# A minibinder against DEBR0S4_13102g1_1

The target was DEBR0S4_13102g1_1, from Saccharomycetales.

Target sequence: MEPPTKKVKRRRNNDPSKQLSEEEKKLHHIQSEHRRREQIRSTFDRLVEIVPDLTANEKRSELTVITKTTSYIEKLREQNKRLVDLAQKKGIPMEKSVIKS

Starting binder: VKLSLKELIEELINLTYSIYESYIAEYKKSGEKNSKASKRYLKKLKKLFKKIKRLWKELEEEEEEEEEQ

Backbone model:
């Protein structure tokens, strides 16, 4: 029972480049999972350092950290837009796209 | 170390995808018991992802405006 579906791959693809692609995808998945775990830890530690107002309990919740990080980004973008707009009105050059602490 | 807004948003997108995939894996593992809470969590992640993607697009538009200046 092997109907051709969208996910059906001709596993018998004897094209060497196609076989390499499938092995590359498998390696990519394994490497992606390791990198994902490393990125999660690294990014989480970074976010906890960068985002203000995270309580100890909030730092334990990935959803909360992401939610507050998103809110913080929106706040920074709005502040940056205000500063750039103000600088343009007064002719003051400013660095853009830089997060200031 | 400075982090540009674009780089921060990019990392948030990657992090959100990673957490979303991890949560789906846990949901499949225990979804029969706590599926409603898991659905709400996934819904919140999806909302956050949409918001982050929107911020990414807005940032790209801002960069194009800066180049014109």
């Amino acid at each position: 029972m092997e109907p051709p579906t969208k996910k059906v791959k001709r596993r018998r693809n004897n094209d060497p480049s196609k076989q390499l692609s499938e092995e590359e995808k498998k390696l990519h998945h394994i490497q992606s999972e390791h990198r994902r775990r490393e990125q999660i830890r690294s990014t989480f530690d970074r976010l906890v350092e960068i985002v203000p107002d995270l309580t100890a309990n909030e730092k334990r919740s990935e959803l909360t950290v992401i939610t507050k990080t998103t809110s913080y980004i929106e706040k920074l973008r709005e502040q940056n837009k205000r500063l750039v707009d103000l600088a343009q009105k007064k002719g003051i050059p400013m660095e853009k796209s830089v997060i200031k602490s | 170390v400075k982090l540009s807004l674009k780089e921060l948003i990019e990392e948030l997108i990657n992090l959100t995808y990673s957490i979303y995939e991890s949560y789906i894996a846990e949901y499949k593992k225990s979804g029969e018991k706590n599926s409603k809470a898991s659905k709400r969590y996934l819904k919140k992640l999806k909302k956050l992802f949409k918001k982050i993607k929107r911020l990414w697009k807005e940032l790209e538009e801002e960069e194009e405006e800066e180049e014109e200046q």

All structures and outcomes here were predicted by computation, and none was measured in the laboratory.

## The faces of the two helices

Trial 1, L12Q in binder helix 1, was predicted to be neutral. The binder could not be placed reliably on the target with either leucine or glutamine, so the comparison said little about this position. The starting sequence remained the working design.

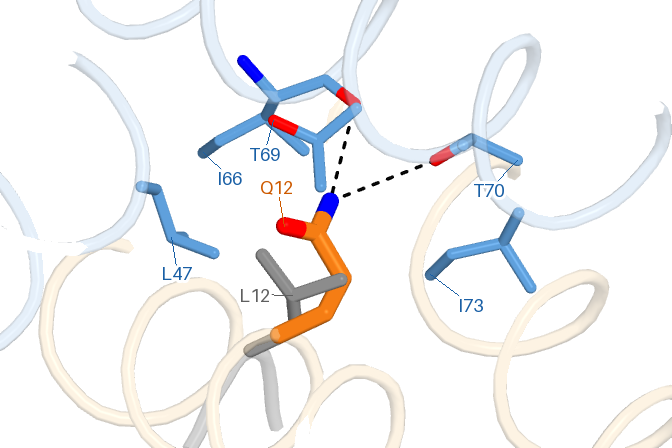
L12Q near target L47, I66, T69, T70 and I73, with the old side chain gray, the new one orange and target residues blue. Only one of the repeated predictions is pictured each time, with dashes for its possible hydrogen bonds; the text follows the consensus of the predictions, so the two can differ.

In trial 2, L48A in helix 2 ranked higher and was carried forward. The binder now had a credible pose, in which A48 only grazed target I66 and T70. Alanine is small and favors helices, so it may have let the binder settle where leucine was too bulky, although there were no reliable earlier contacts to confirm this.

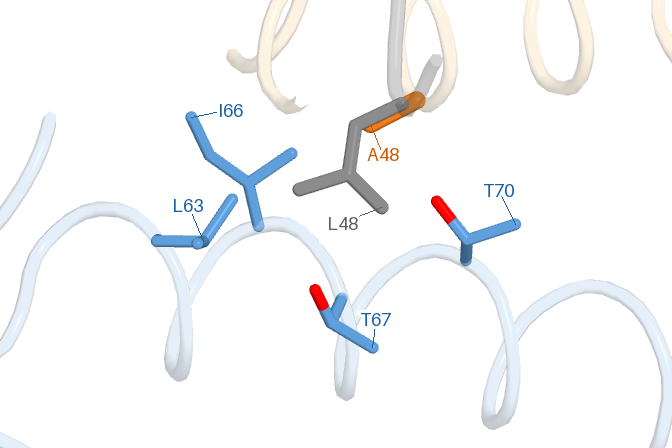
L48A near target L63, I66, T67 and T70.

Trial 3 made L15F in helix 1 and ranked about level with the working design. Leucine had rested against target T43, R46 and L47, whereas phenylalanine met I40, T43, F44, L47 and I66. The pose also shifted, bringing binder L5 against target I73 and R77, and binder E58 against R77. The new contacts brought no net gain, and L15 stayed.

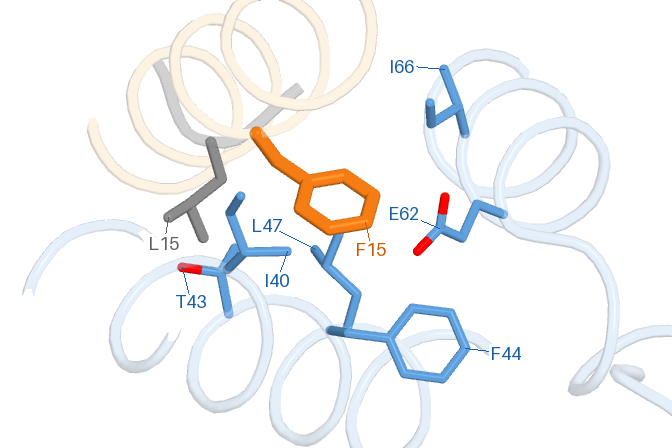
L15F near target I40, T43, F44, L47 and I66, with the old binder overlaid on the new pose.

## The N-terminus and helix 1

V1F, in trial 4, made no appreciable difference to the ranking and was not kept. Neither valine nor phenylalanine held a stable contact with the target, so the larger hydrophobic side chain apparently found nothing to cover.

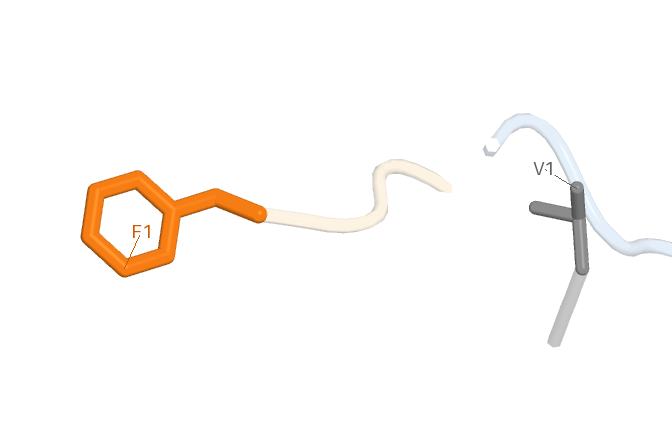
V1F, with the old binder overlaid on the new pose and no target residue close enough to be drawn.

Trial 5 combined V1Q/E11M and was predicted to bind more tightly. Q1 brushed target K100, where valine had lacked a lasting contact. In helix 1, E11 had formed a salt bridge with target R46, while M11 lay against T43, R46 and L47. Methionine's flexible, nonpolar chain can cover both a leucine and the aliphatic stem of an arginine, which may have outweighed the lost charge pair. Neither substitution was tested alone, and both entered the working design.

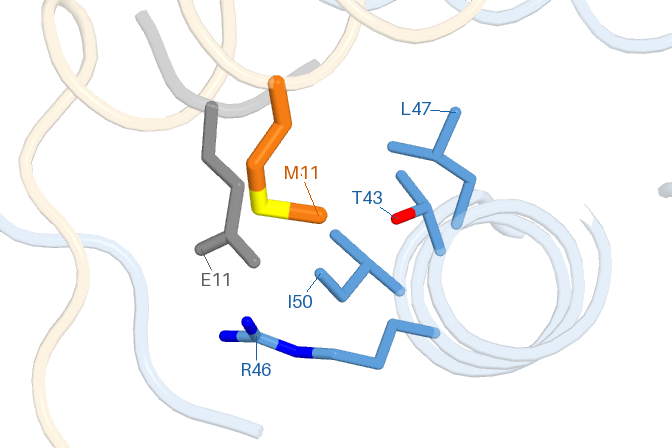
E11M near target T43, R46, L47 and I50, with the old binder overlaid on the new pose.

With L5Q/L12I, trial 6 ranked far lower and was discarded. Binder L5 had lain against target I73, L76 and R77, and glutamine replaced that packing with a hydrogen bond to the backbone of L76. Binder L12 had touched target I66, T69 and T70, whereas I12 met L47, I50, T69 and I73. Elsewhere, binder M11 lost target T43 and L47, binder L15 gained L47, and binder Y23 formed a hydrogen bond to target E62. A polar amide on a largely hydrophobic patch was a plausible cause, but the branched isoleucine may also have disturbed the seating of helix 1.

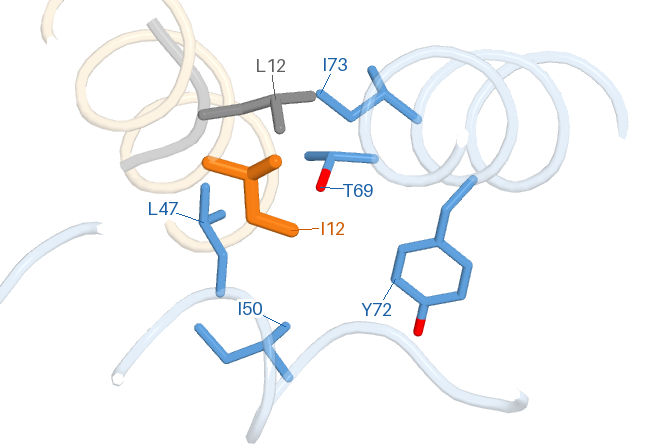
L12I near target L47, I50, T69, Y72 and I73, with the old binder overlaid on the new pose.

## Helix 2 near target R77

Trial 7, E58W/E62R, underperformed in silico. Both binder glutamates had formed salt bridges with target R77. W58 still leaned against that arginine but offered no opposite charge, and R62 only skimmed target N80, K96 and S97. Binder L5 also exchanged target L76 for I99. The result suggested that R77 preferred acidic partners, without showing which mattered more, and both glutamates were retained.

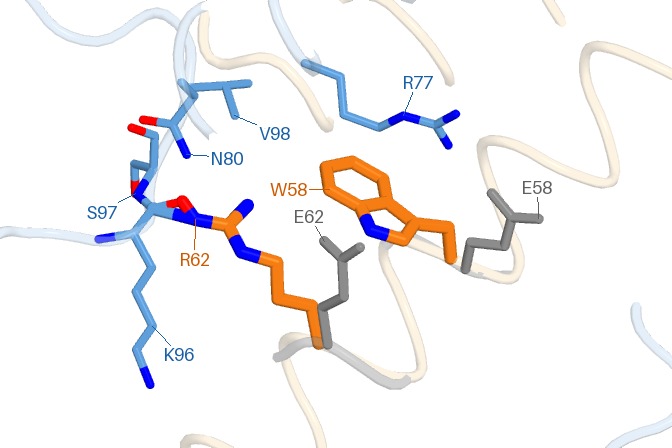
E58W/E62R near target R77, N80, K96, S97 and V98, with the old binder overlaid on the new pose.

In trial 8, E63I in the binder was predicted to be deleterious and was dropped. Neither side chain made a persistent target contact, though binder L12 moved from target I66 to I73. The contacts did not readily explain the loss; an exposed isoleucine may simply have suited this charged stretch of helix less well.

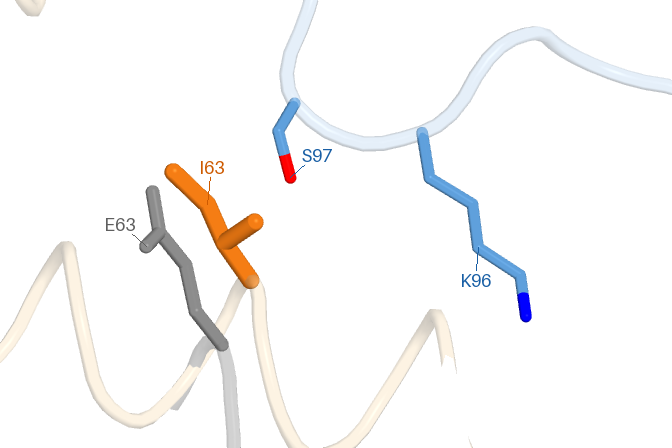
Binder E63I near target K96 and S97.

## The N-terminal loop and the middle of helix 1

S4N ranked lower in trial 9, so serine stayed. S4 had lightly touched target S97 and I99, and N4 just as lightly touched S97 and V98, too small a difference to account for the outcome. Serine often caps the start of a helix, and asparagine may have fitted this junction with helix 1 less well.

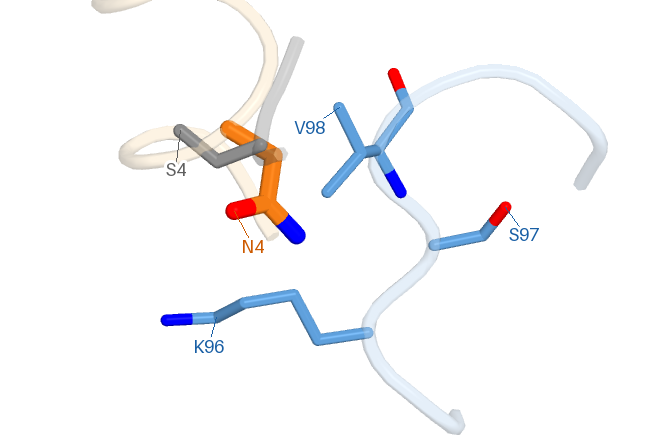
S4N near target K96, S97 and V98.

Trial 10 returned to L15F, which outperformed the working design in silico and was adopted. Leucine now sat against target I40, T43 and F44; phenylalanine kept these and extended to L47 and I66. The larger ring probably filled the hydrophobic space between the target helices more completely. The same substitution had been neutral in trial 3, before V1Q/E11M, so its value depended on the rest of the binder.

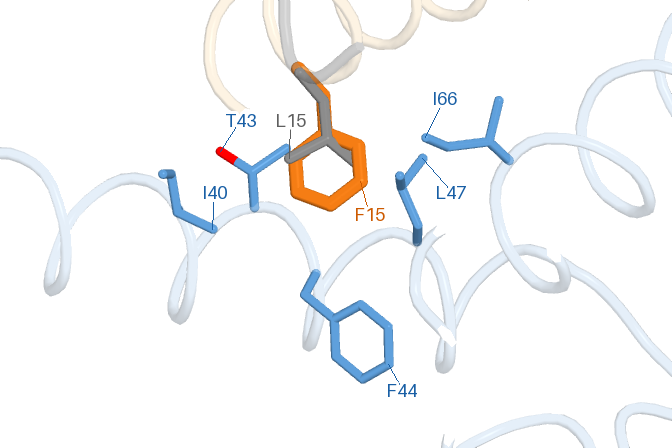
L15F near target I40, T43, F44, L47 and I66.

M11I/E58D, in trial 11, was predicted to be neutral and was not carried forward. Isoleucine reached target T43, R46 and L47 only marginally, where methionine had fitted snugly. D58 preserved the salt bridge with target R77 but lost glutamate's packing against it. Shorter side chains were thus tolerated together, perhaps because one remained hydrophobic and the other acidic.

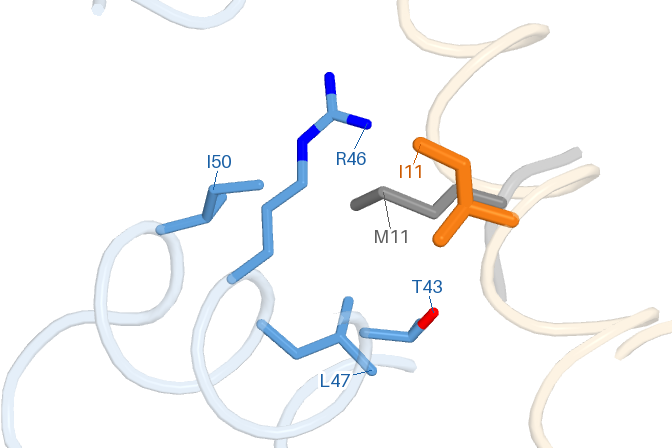
M11I near target T43, R46, L47 and I50.

In trial 12, K2Q left the ranking essentially unchanged, and the working design stood. Lysine and glutamine both rested against target V98, suggesting that this loop contact did not require a positive charge.

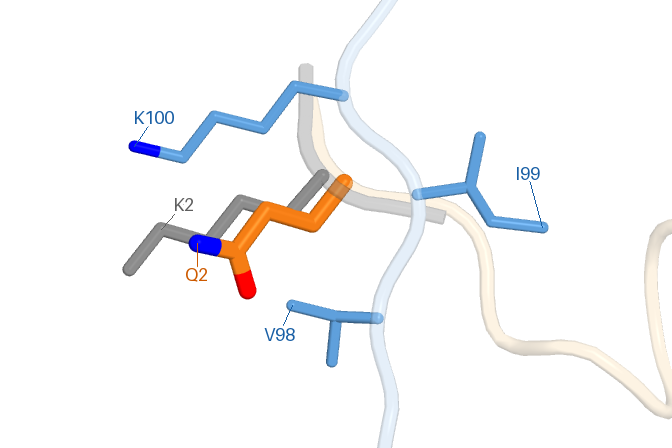
K2Q near target V98, I99 and K100.

Trial 13 introduced K2S/L3I/S18D and was predicted to bind more tightly. S2 maintained the contact with target V98. I3 kept leucine's backbone-to-backbone hydrogen bond with target I99 and added packing against that residue; β-branched side chains suit the extended conformation typical of such pairing. In helix 1, S18 had touched target I40, and D18 touched R36 as well. An acid beside an arginine is chemically reasonable, although no salt bridge was seen. The individual contributions could not be separated, and all three substitutions were kept.

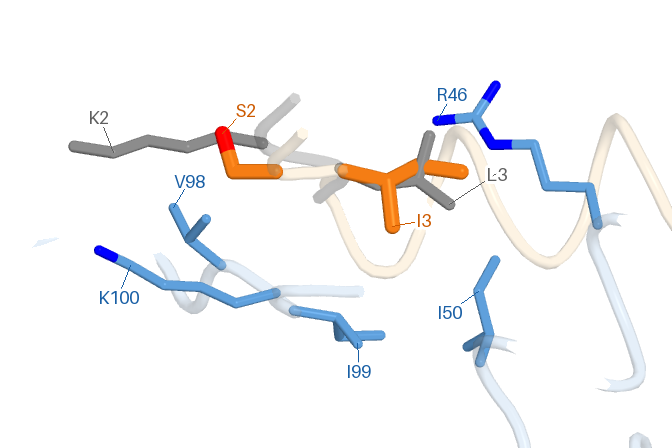
K2S/L3I near target R46, I50, V98, I99 and K100.

## Packing along the helices and loop

Y41E in helix 2, trial 14, was predicted to bind more weakly. Tyrosine had covered target L63, whereas glutamate made no sustained contact. A charged side chain is a poor replacement for an aromatic ring against leucine, and the loss of that cover probably explained the result. Y41 was retained.

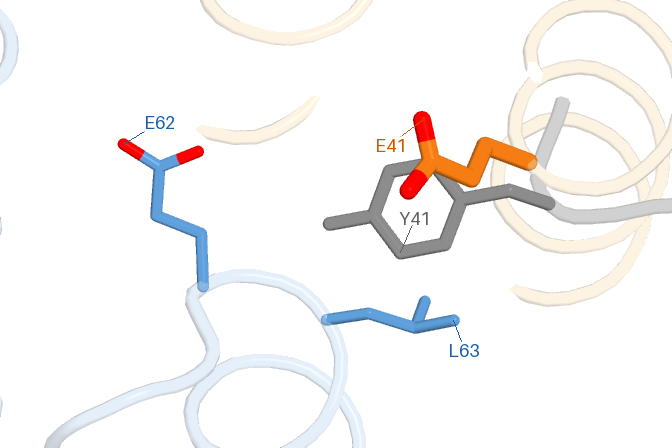
Y41E near target E62 and L63.

Trial 15, Q1T/M11Y/L55G, underperformed by a wide margin in silico and was rejected. In the working design, Q1 had hydrogen-bonded through its backbone to target S101, M11 had covered target T43, R46 and L47, and binder L55 had lain against target E74. The variant had no reliable pose, so its contacts could not be assessed. Tyrosine may have been too bulky, or glycine may have destabilized helix 2 while removing a contact, but no single substitution could be blamed.

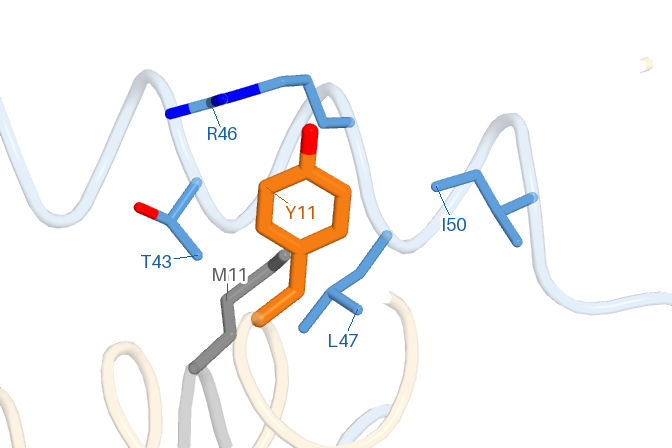
M11Y near target T43, R46, L47 and I50.

For trial 16, L12V/F15M ranked about the same as the working design and did not replace it. V12 met target L47 and T69, in place of leucine's I66, T69 and T70. M15 retained target T43, F44, L47 and I66 but lost I40. This region apparently accepted a different hydrophobic pair, so an aromatic ring was not essential. The tolerance of branched valine also hinted, without proof, that L5Q had been the costlier part of trial 6.

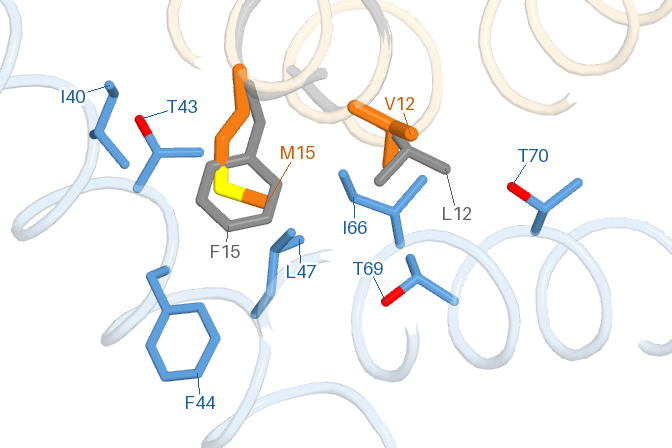
L12V/F15M near target I40, T43, F44, L47, I66, T69 and T70.

In trial 17, I3F/I19Q was predicted to be strongly deleterious and was not kept. F3 lay against target I50, giving up both the backbone hydrogen bond and the packing with I99. In helix 1, Q19 still touched target E62 but lost isoleucine's contact with I40. Binder L8 traded target I99 for T69, binder F15 gained target E62, and binder M11 and D18 lost target T43 and R36, respectively. Either substitution could have caused this rearrangement, since one appeared to undo the loop pairing and the other put a polar group beside a hydrophobic patch.

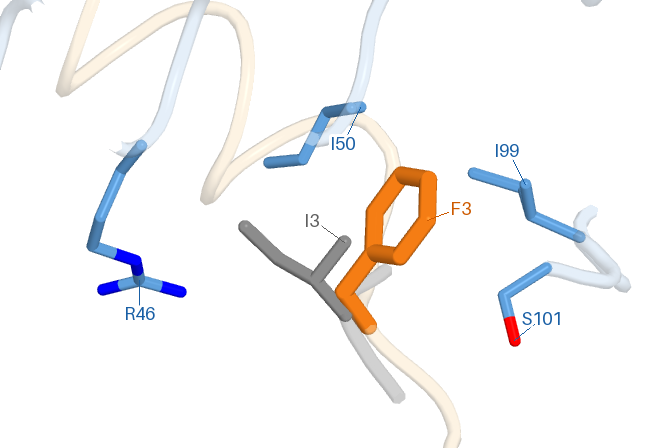
I3F near target R46, I50, I99 and S101.

## The interface as a whole

The best design was the one from trial 13, carrying V1Q/K2S/L3I/E11M/L15F/S18D/L48A. It ranked far higher than the starting binder, and its interface was predicted with confidence.

Final binder: QSISLKELIEMLINFTYDIYESYIAEYKKSGEKNSKASKRYLKKLKKAFKKIKRLWKELEEEEEEEEEQ

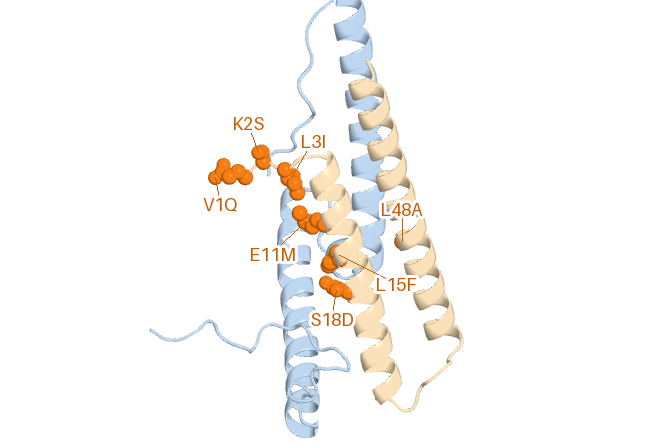
The whole final complex, with the target pale blue, the binder pale orange and side chains that differ from the start shown as orange spheres.

The predictions favored a hydrophobic face on binder helix 1. L5, L8 and I9 gathered around target I73; M11 covered target T43, R46 and L47; L12 met target I66, T69 and T70; and F15 and I19 reached target I40, with F15 also meeting F44 and L47. Some nonpolar alternatives were tolerated at binder positions 11, 12 and 15.

On helix 2, they favored small alanine at position 48, tyrosine at 41 against target L63, and acidic residues at 58 and 62 facing target R77. Binder K51 added a salt bridge with target E74, though it was never varied. In the N-terminal loop, the preferred arrangement paired the backbones of Q1 and I3 with target S101 and I99, while position 2 accepted several polar side chains.

The predictions argued against Y41E, S4N, E63I and removing both acids near target R77. On the less certain evidence of combined substitutions, they also disfavored polar residues at binder positions 5 and 19, bulky aromatics at 3 and 11, and glycine at 55.